The surface we are looking at is mostly helical: a greasy patch beside a short loop, ringed by basic and acidic side chains. It belongs to a winged helix-turn-helix transcriptional regulator from Kitasatospora purpeofusca, a member of a family of DNA-binding proteins. The binder is a nanobody, and residues in both chains are numbered straight along the sequence, without antibody numbering.

The target chain reads: MTRSQAARTNVCGVTAVVAVIDGRWKTSLLWLLESGPQRPAEIRRRLPGLSEKVLTQALREMESDGLVHREVHDVLPLKTVYSLTDFGRRLCDALGPVSDLGHERLDRMTAERAEQAEQAVEAERAAQAGPSVS

The nanobody we start from, our first reference, reads: QVQLQESGGGLVQAGGSLRLSCAVSGSGFRILIMDWYRQAPGKQRELVASLFMRTITSYADSVKGRFTITRDNAKNTVYLQMNSLKPEDTAVYYCHAKTGRSGRRGRGEDYWGQGTQVTVSS

Structure prediction before any mutation:
Amino acid sequence: MTRSQAARTNVCGVTAVVAVIDGRWKTSLLWLLESGPQRPAEIRRRLPGLSEKVLTQALREMESDGLVHREVHDVLPLKTVYSLTDFGRRLCDALGPVSDLGHERLDRMTAERAEQAEQAVEAERAAQAGPSVS
Amino acid sequence: QVQLQESGGGLVQAGGSLRLSCAVSGSGFRILIMDWYRQAPGKQRELVASLFMRTITSYADSVKGRFTITRDNAKNTVYLQMNSLKPEDTAVYYCHAKTGRSGRRGRGEDYWGQGTQVTVSS
Repeated sequence: MTRSQAARTNVCGVTAVVAVIDGRWKTSLLWLLESGPQRPAEIRRRLPGLSEKVLTQALREMESDGLVHREVHDVLPLKTVYSLTDFGRRLCDALGPVSDLGHERLDRMTAERAEQAEQAVEAERAAQAGPSVS
Repeated sequence: QVQLQESGGGLVQAGGSLRLSCAVSGSGFRILIMDWYRQAPGKQRELVASLFMRTITSYADSVKGRFTITRDNAKNTVYLQMNSLKPEDTAVYYCHAKTGRSGRRGRGEDYWGQGTQVTVSS
């Protein structure tokens, strides 16, 4: 059963929303498109490690789920531009506070790692110094 | 309104290091992208480093492994650490920010600092 199929069988609204943004790249794509319409090359430039194949598949799924709109310009060379739909924009608005909470958590984790690193340095310094009084 | 103030440029010998700072001030918006661009005399402005959603970094091939973009959230400041500098890194470096949309109106806005000169002598 795919993630989309699982979402269709679930009556919880939050679970249904999570299903359409689940995966490594879809939240990043959502927020990048919040800044404005993007071409695939522009997206890949800002998301290292995102292959063309994975990007194409993710964008197709997001289009199928009603989050993004794909526009093809018929001028040569052909250019494809992605943008958020109204639903996609509303989802970004709803996820703003969630993103803020996530950043608070990331900041705490960074501070805790820095504190642990300082404690390790102090413990090593103290161990190397030994008793200073003879 | 977002205001960007760069600092930290200067003259350095090849092989040296500099750290650029971009202080961000202003309110009422979400900054999604923070970039460093550079422009050498007679050339077009080029993207050097990007920080998307405070955690996702990307770099121009010419600076990978030498430059690192970071953010200090407490100081609301973005940095560009430049190591192993080369004469071809000489340019004016610009801080750039792109916001998300304000409500349902169009697209995000772009903000630029005034730039800081970096000169790498051989």

On the target, W31, L32 and L47 form the greasy patch. R45 and R46 supply positive charge on one side, E34 sits nearby, and H103, D100 and D107 lie along another helix. On the binder, F52 packs against S28, W31, L32 and L47. R30 pairs with D100, D35 with R46, and R54 with D107. The CDR3 loop reaches E34 through R101. Every structure and every effect I describe comes out of a structure prediction model, and no experiment has confirmed any of it.

Round one. The way I see it, F52R/R54W/T57I is a large predicted loss for binding, so the reference stays. F52 starts out packed in the greasy patch, R54 packs on H103 and pairs with D107, and T57 only grazes P48. With the substitutions in, the model no longer settles on a dependable placement. My inference is that a charged arginine is a poor replacement for phenylalanine among W31, L32 and L47.

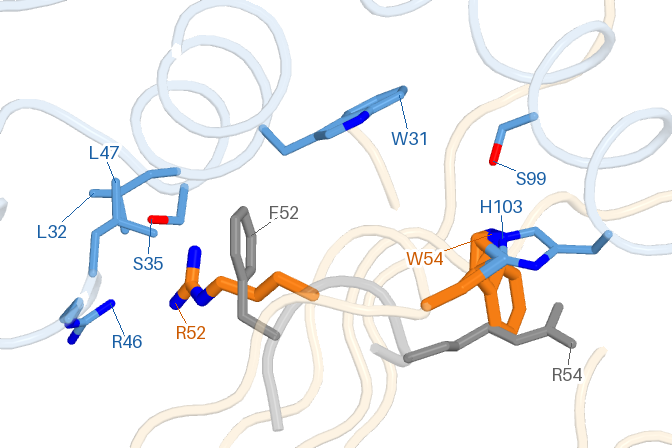
Binder substitutions F52R and R54W, with old side chains gray, new ones orange, and target residues W31, L32, S35, R46, L47, S99 and H103 blue. The close-ups each come from a single predicted structure, whose polar contacts are dashed; the text counts only contacts that most of the models share.

Round two. Relative to the reference, D35Q/F52N/I56F is predicted to weaken the association with the target by a wide margin, and it is not carried forward. D35 holds a salt bridge to R46, F52 fills the greasy patch, and I56 leans on L47. The variant has no reliable pose, so its new contacts can't be read. Glutamine carries no charge, so the pairing with R46 would probably be lost.

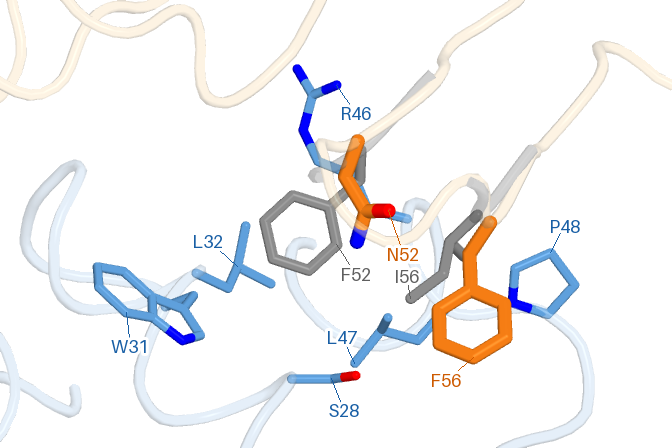
Binder substitutions F52N and I56F laid onto the earlier design's pose, near target residues S28, W31, L32, R46, L47 and P48.

Round three. It would seem that L32M/S50D/F52L leaves predicted affinity for the target much lower, and the reference holds. L32 packs on W31, E34 and S35, S50 hydrogen-bonds to R46, and F52 sits in its patch. Again the model finds no trustworthy arrangement. Simple chemistry doesn't explain this one: methionine and leucine are both greasy, and an aspartate near R46 ought to be tolerable on charge alone.

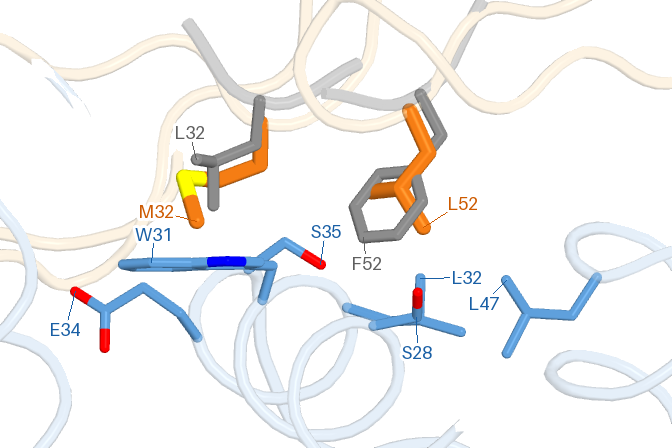
Binder substitutions L32M and F52L, near target residues S28, W31, L32, E34, S35 and L47.

Round four. The way I see it, R30L/D35S/K98I is a large predicted loss for binding, and we keep the reference. R30 packs on W31 and pairs with D100, D35 pairs with R46, and K98 packs on S35. The predicted placement of the variant is too uncertain to interpret. The likely reason is charge: two salt bridges lose their binder-side partner at once.

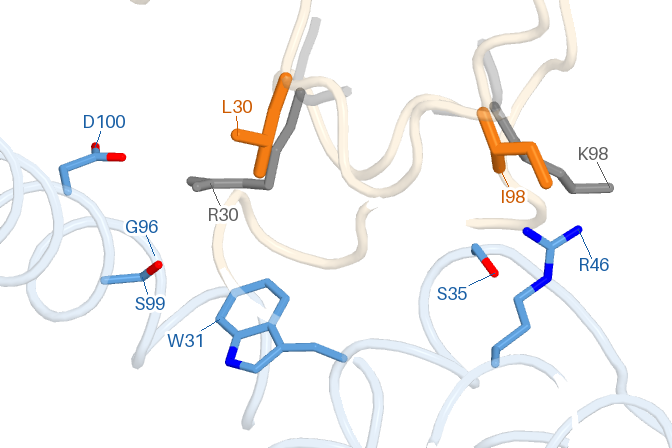
Binder substitutions R30L and K98I, near target residues W31, S35, R46, G96, S99 and D100.

Round five. Relative to the reference, F52L/T57I/G100S is predicted to strengthen the association with the target, and this design becomes the new reference. L52 still packs on W31 and L32 but gives up S28 and L47, and I56 loses its packing on L47. I57 grazes P48, as T57 did. In return, S100 packs on E34, and the backbone of M53 hydrogen-bonds to H103. I infer that a small polar residue suits the spot beside E34. F52L also appeared in round three, so its company evidently matters.

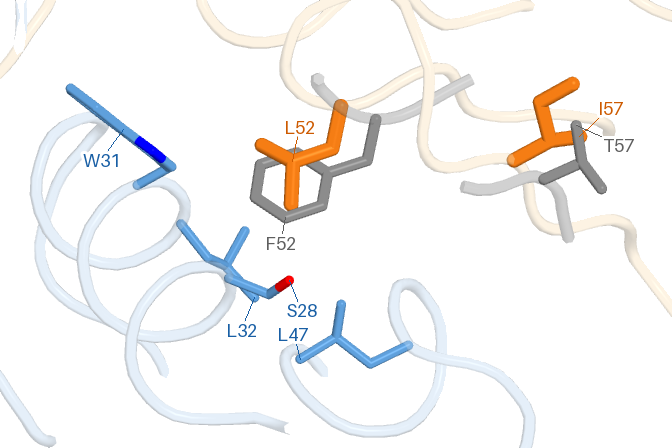
Binder substitutions F52L and T57I, near target residues S28, W31, L32 and L47.

Round six. It would seem that L32P/L52R/R105Q leaves predicted affinity for the target much lower, so the round-five design remains the reference. There, L32 packs on E34 and S35, L52 on W31 and L32, and R105 only brushes R89. No confident picture of the new interface emerges. As with F52R, a plausible culprit is the charge that L52R brings to a greasy patch, though L32P could matter just as much.

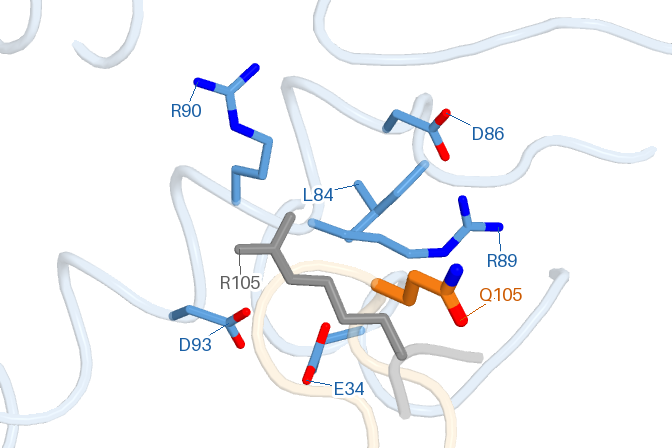
Binder substitution R105Q laid onto the earlier design's pose, near target residues E34, L84, D86, R89, R90 and D93.

Round seven. The way I see it, M53R/I56Y/G106Y is a large predicted loss for binding, and the reference is unchanged. This time the pose is readable. R53 keeps packing on W31 and gains a salt bridge with E34, but the backbone bond to H103 goes. Y56 packs on W25, S28 and L47, and Y106 just touches R89, while the backbone of R104 bonds to R89. Meanwhile S58 loses its hydrogen bond to the backbone of R45 and its packing on R46, and S100 comes off E34. Those losses may contribute, but the contacts don't account for so large a drop.

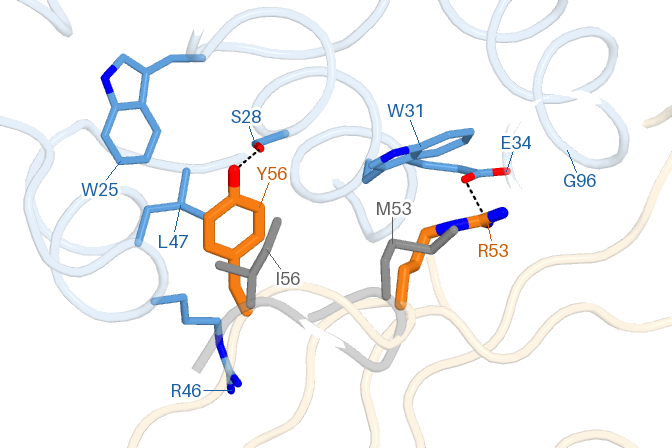
Binder substitutions M53R and I56Y, near target residues W25, S28, W31, E34, R46, L47 and G96.

Round eight. Relative to the reference, R30T/S58D/R105N is predicted to weaken the association with the target severely, and it is set aside. R30 pairs with D100, and S58 bonds to the backbone of R45 while packing on R46 and P48. R105 merely brushes R89. The variant's position on the target is unresolved. Threonine has no charge to offer D100, which is my best guess at part of the cost.

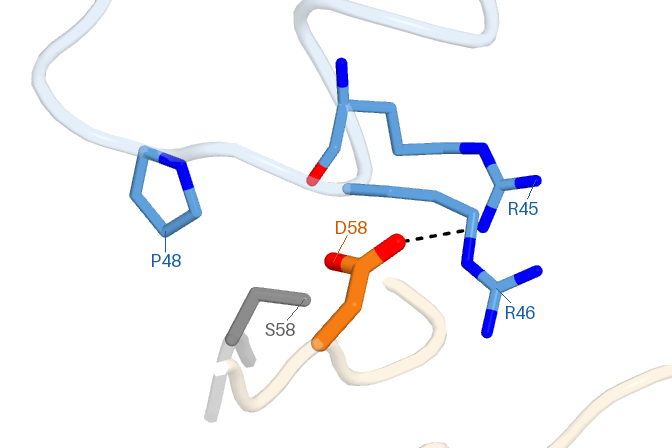
Binder substitution S58D, near target residues R45, R46 and P48.

Round nine. It would seem that T55S/S58T/R105K leaves predicted affinity for the target lower, a plain drop this time, and the reference stands. S55 still grazes H103 but no longer L106. T58 bonds to the backbone of R46 instead of R45 and gives up packing on R46 and P48. K105 loses touch with the target, while I56 regains L47. The lost packing around position 58 may be part of the reason.

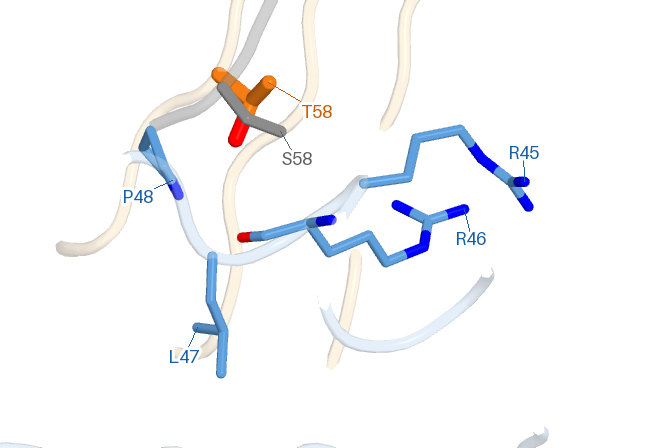
Binder substitution S58T, near target residues R45, R46, L47 and P48.

Round ten. The way I see it, I33L/M34D/T55N is a predicted gain for binding, and it becomes the reference. L33 packs on R46 just as I33 did, and position 34 touches nothing before or after. N55 now hydrogen-bonds to H103, where T55 only grazed it. Elsewhere, S100 trades packing on E34 for a hydrogen bond, S102 packs on D93 and I56 on S28, while S58 loses its bond to the backbone of R45 and L47 of the binder leaves R45. I infer that the polar asparagine helps at H103, though the three substitutions can't be separated.

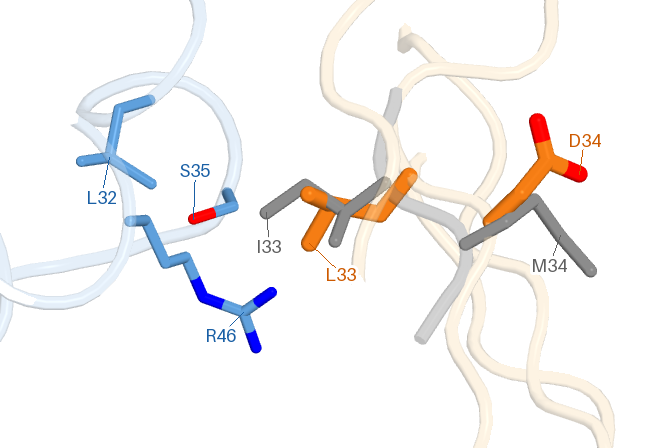
Binder substitutions I33L and M34D, near target residues L32, S35 and R46.

Round eleven. Relative to the reference, L52P/S58Y/R101Y is predicted to weaken the association with the target greatly, so the round-ten design stays. L52 packs on W31 and L32, S58 on R46 and P48, and the backbone of R101 bonds to E34 while its side chain sits near the like-charged R89. The variant gives no usable pose. Tyrosine is far bulkier than serine, so crowding at position 58 is one possibility.

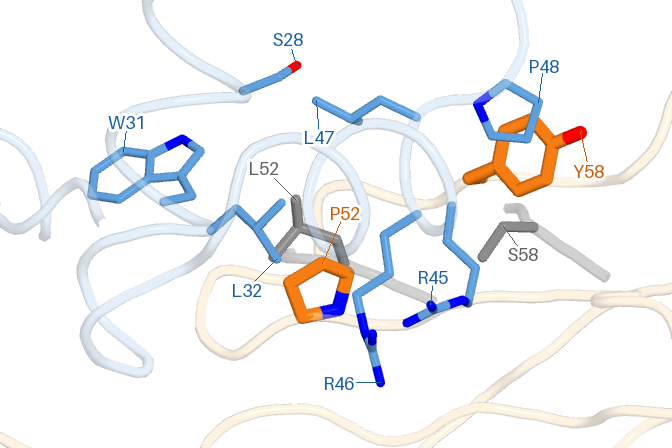
Binder substitutions L52P and S58Y, near target residues S28, W31, L32, R45, R46, L47 and P48.

Round twelve. It would seem that R104P/R107G leaves predicted affinity for the target higher, and this pair joins the reference. Neither position has a steady contact with the target, before or after, so the contacts don't explain the gain. Two positive charges leave a loop that lies near R89, and less repulsion is a tentative reading.

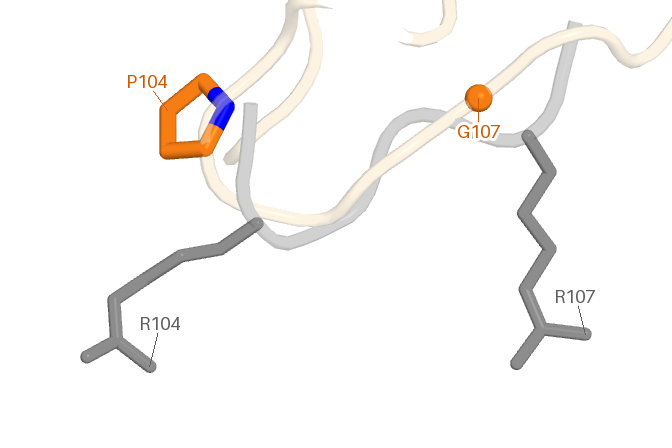
Binder substitutions R104P and R107G in CDR3, with no target residue close enough to be drawn.

Round thirteen. The way I see it, L32I/R54E/S100G is a large predicted loss for binding, and the round-twelve design remains the reference. I32 keeps the packing on W31, E34 and S35, and E54 keeps both packing and a hydrogen bond at H103. G100, however, only grazes E34, where S100 had a hydrogen bond, and S102 leaves D93. A likely contributor is charge: R54E puts an acid in a neighborhood that includes D107.

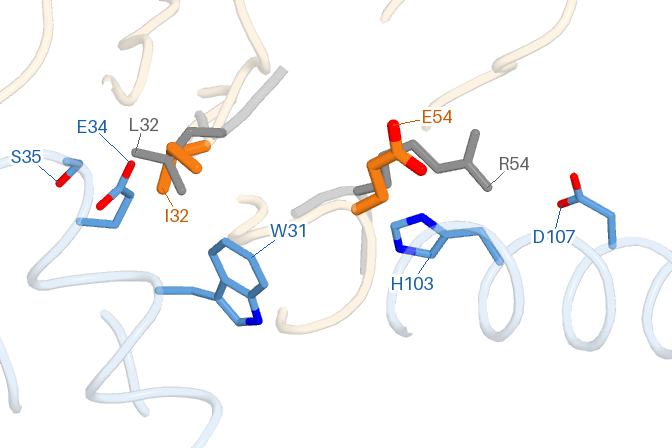
Binder substitutions L32I and R54E, near target residues W31, E34, S35, H103 and D107.

Round fourteen. Relative to the reference, R54L/S100H is predicted to weaken the association with the target heavily, and it is not kept. L54 still packs on H103 but drops the hydrogen bond. H100 swaps its bond to E34 for packing on W31 and E34, plus a hydrogen bond to the backbone of C92, and R30 picks up packing on P97. Losing a charged, polar side chain at 54 may hurt, yet the new contacts at 100 look respectable, so the size of the drop isn't fully explained.

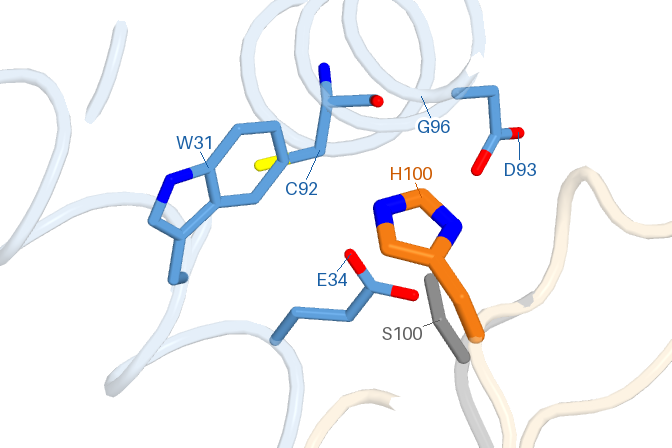
Binder substitution S100H, near target residues W31, E34, C92, D93 and G96.

Round fifteen. It would seem that L33I/D34M/S100A leaves predicted affinity for the target much lower, and the reference holds. I33 packs on R46 like L33, and M34 touches nothing. A100 packs on E34 but can't keep the side-chain hydrogen bond. R30 switches its salt bridge from D100 to E34, and L32 lets go of W31, while S58 regains the backbone of R45. Alanine's lack of polarity beside E34 is a reasonable suspect, but two other substitutions travel with it.

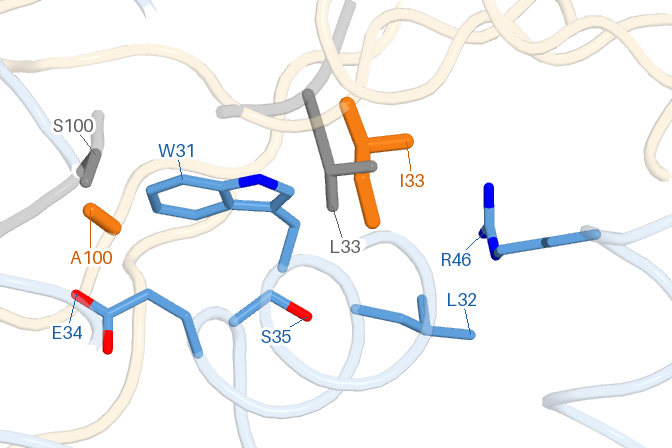
Binder substitutions L33I and S100A, near target residues W31, L32, E34, S35 and R46.

Round sixteen. The way I see it, R30V/L52G/S100T is a large predicted loss for binding, and the reference is again retained. R30 packs on G96 and pairs with D100, L52 covers W31 and L32, and S100 bonds to E34. The model can't place the variant with confidence. Valine has no charge for D100 and glycine has no side chain for the greasy patch, so losing both anchors is the likely trouble.

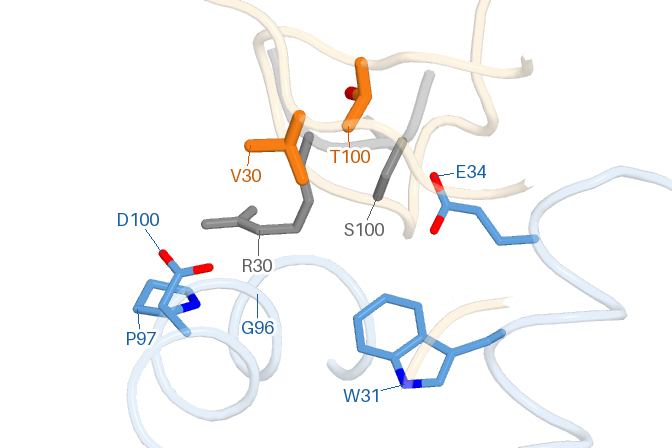
Binder substitutions R30V and S100T laid onto the earlier design's pose, near target residues W31, E34, G96, P97 and D100.

So the best design overall is the one from round twelve, predicted to bind far better than the starting nanobody. It carries I33L, M34D, F52L, T55N, T57I, G100S, R104P and R107G.

The final nanobody reads: QVQLQESGGGLVQAGGSLRLSCAVSGSGFRILLDDWYRQAPGKQRELVASLLMRNIISYADSVKGRFTITRDNAKNTVYLQMNSLKPEDTAVYYCHAKTSRSGPRGGGEDYWGQGTQVTVSS

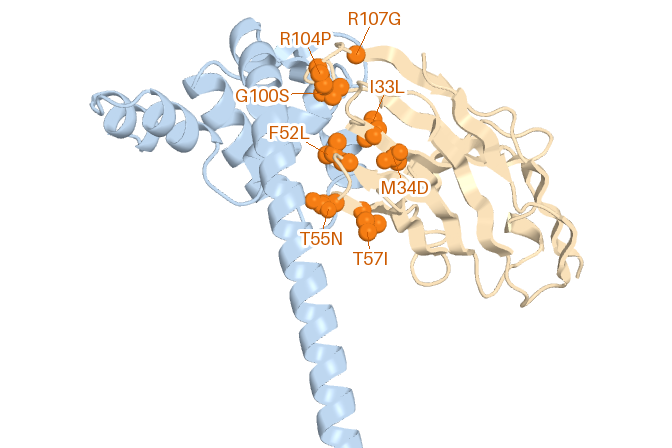
The whole final complex, target pale blue and binder pale orange, with the side chains that differ from the start shown as orange spheres.

What does this target want from a binder? The predictions favor a greasy side chain at 52, facing W31 and L32. Leucine sits there in the best design, and every round that puts arginine, asparagine, proline or glycine there loses heavily. They favor keeping opposite charges paired: R30 with D100, and D35 with R46. Uncharged replacements at either position appear only in losing rounds.

Near H103, they favor arginine at 54 and asparagine at 55; tryptophan, glutamate and leucine at 54 all come with large losses. Beside E34, they favor serine at 100. Glycine, alanine, histidine and threonine each lose in later rounds, though threonine is polar too, so polarity alone isn't the whole rule. At 58, serine looks safest against R46 and P48, and at 32, leucine does.

What to avoid, then, is charge in the greasy patch, neutral stand-ins for the paired charges, and bulk at 58. Trimming arginines at 104 and 107 is favored, but that doesn't extend to 105, where every replacement tried sits in a losing round. Almost all these substitutions arrived in groups, so treat each lesson as a lead to test one position at a time.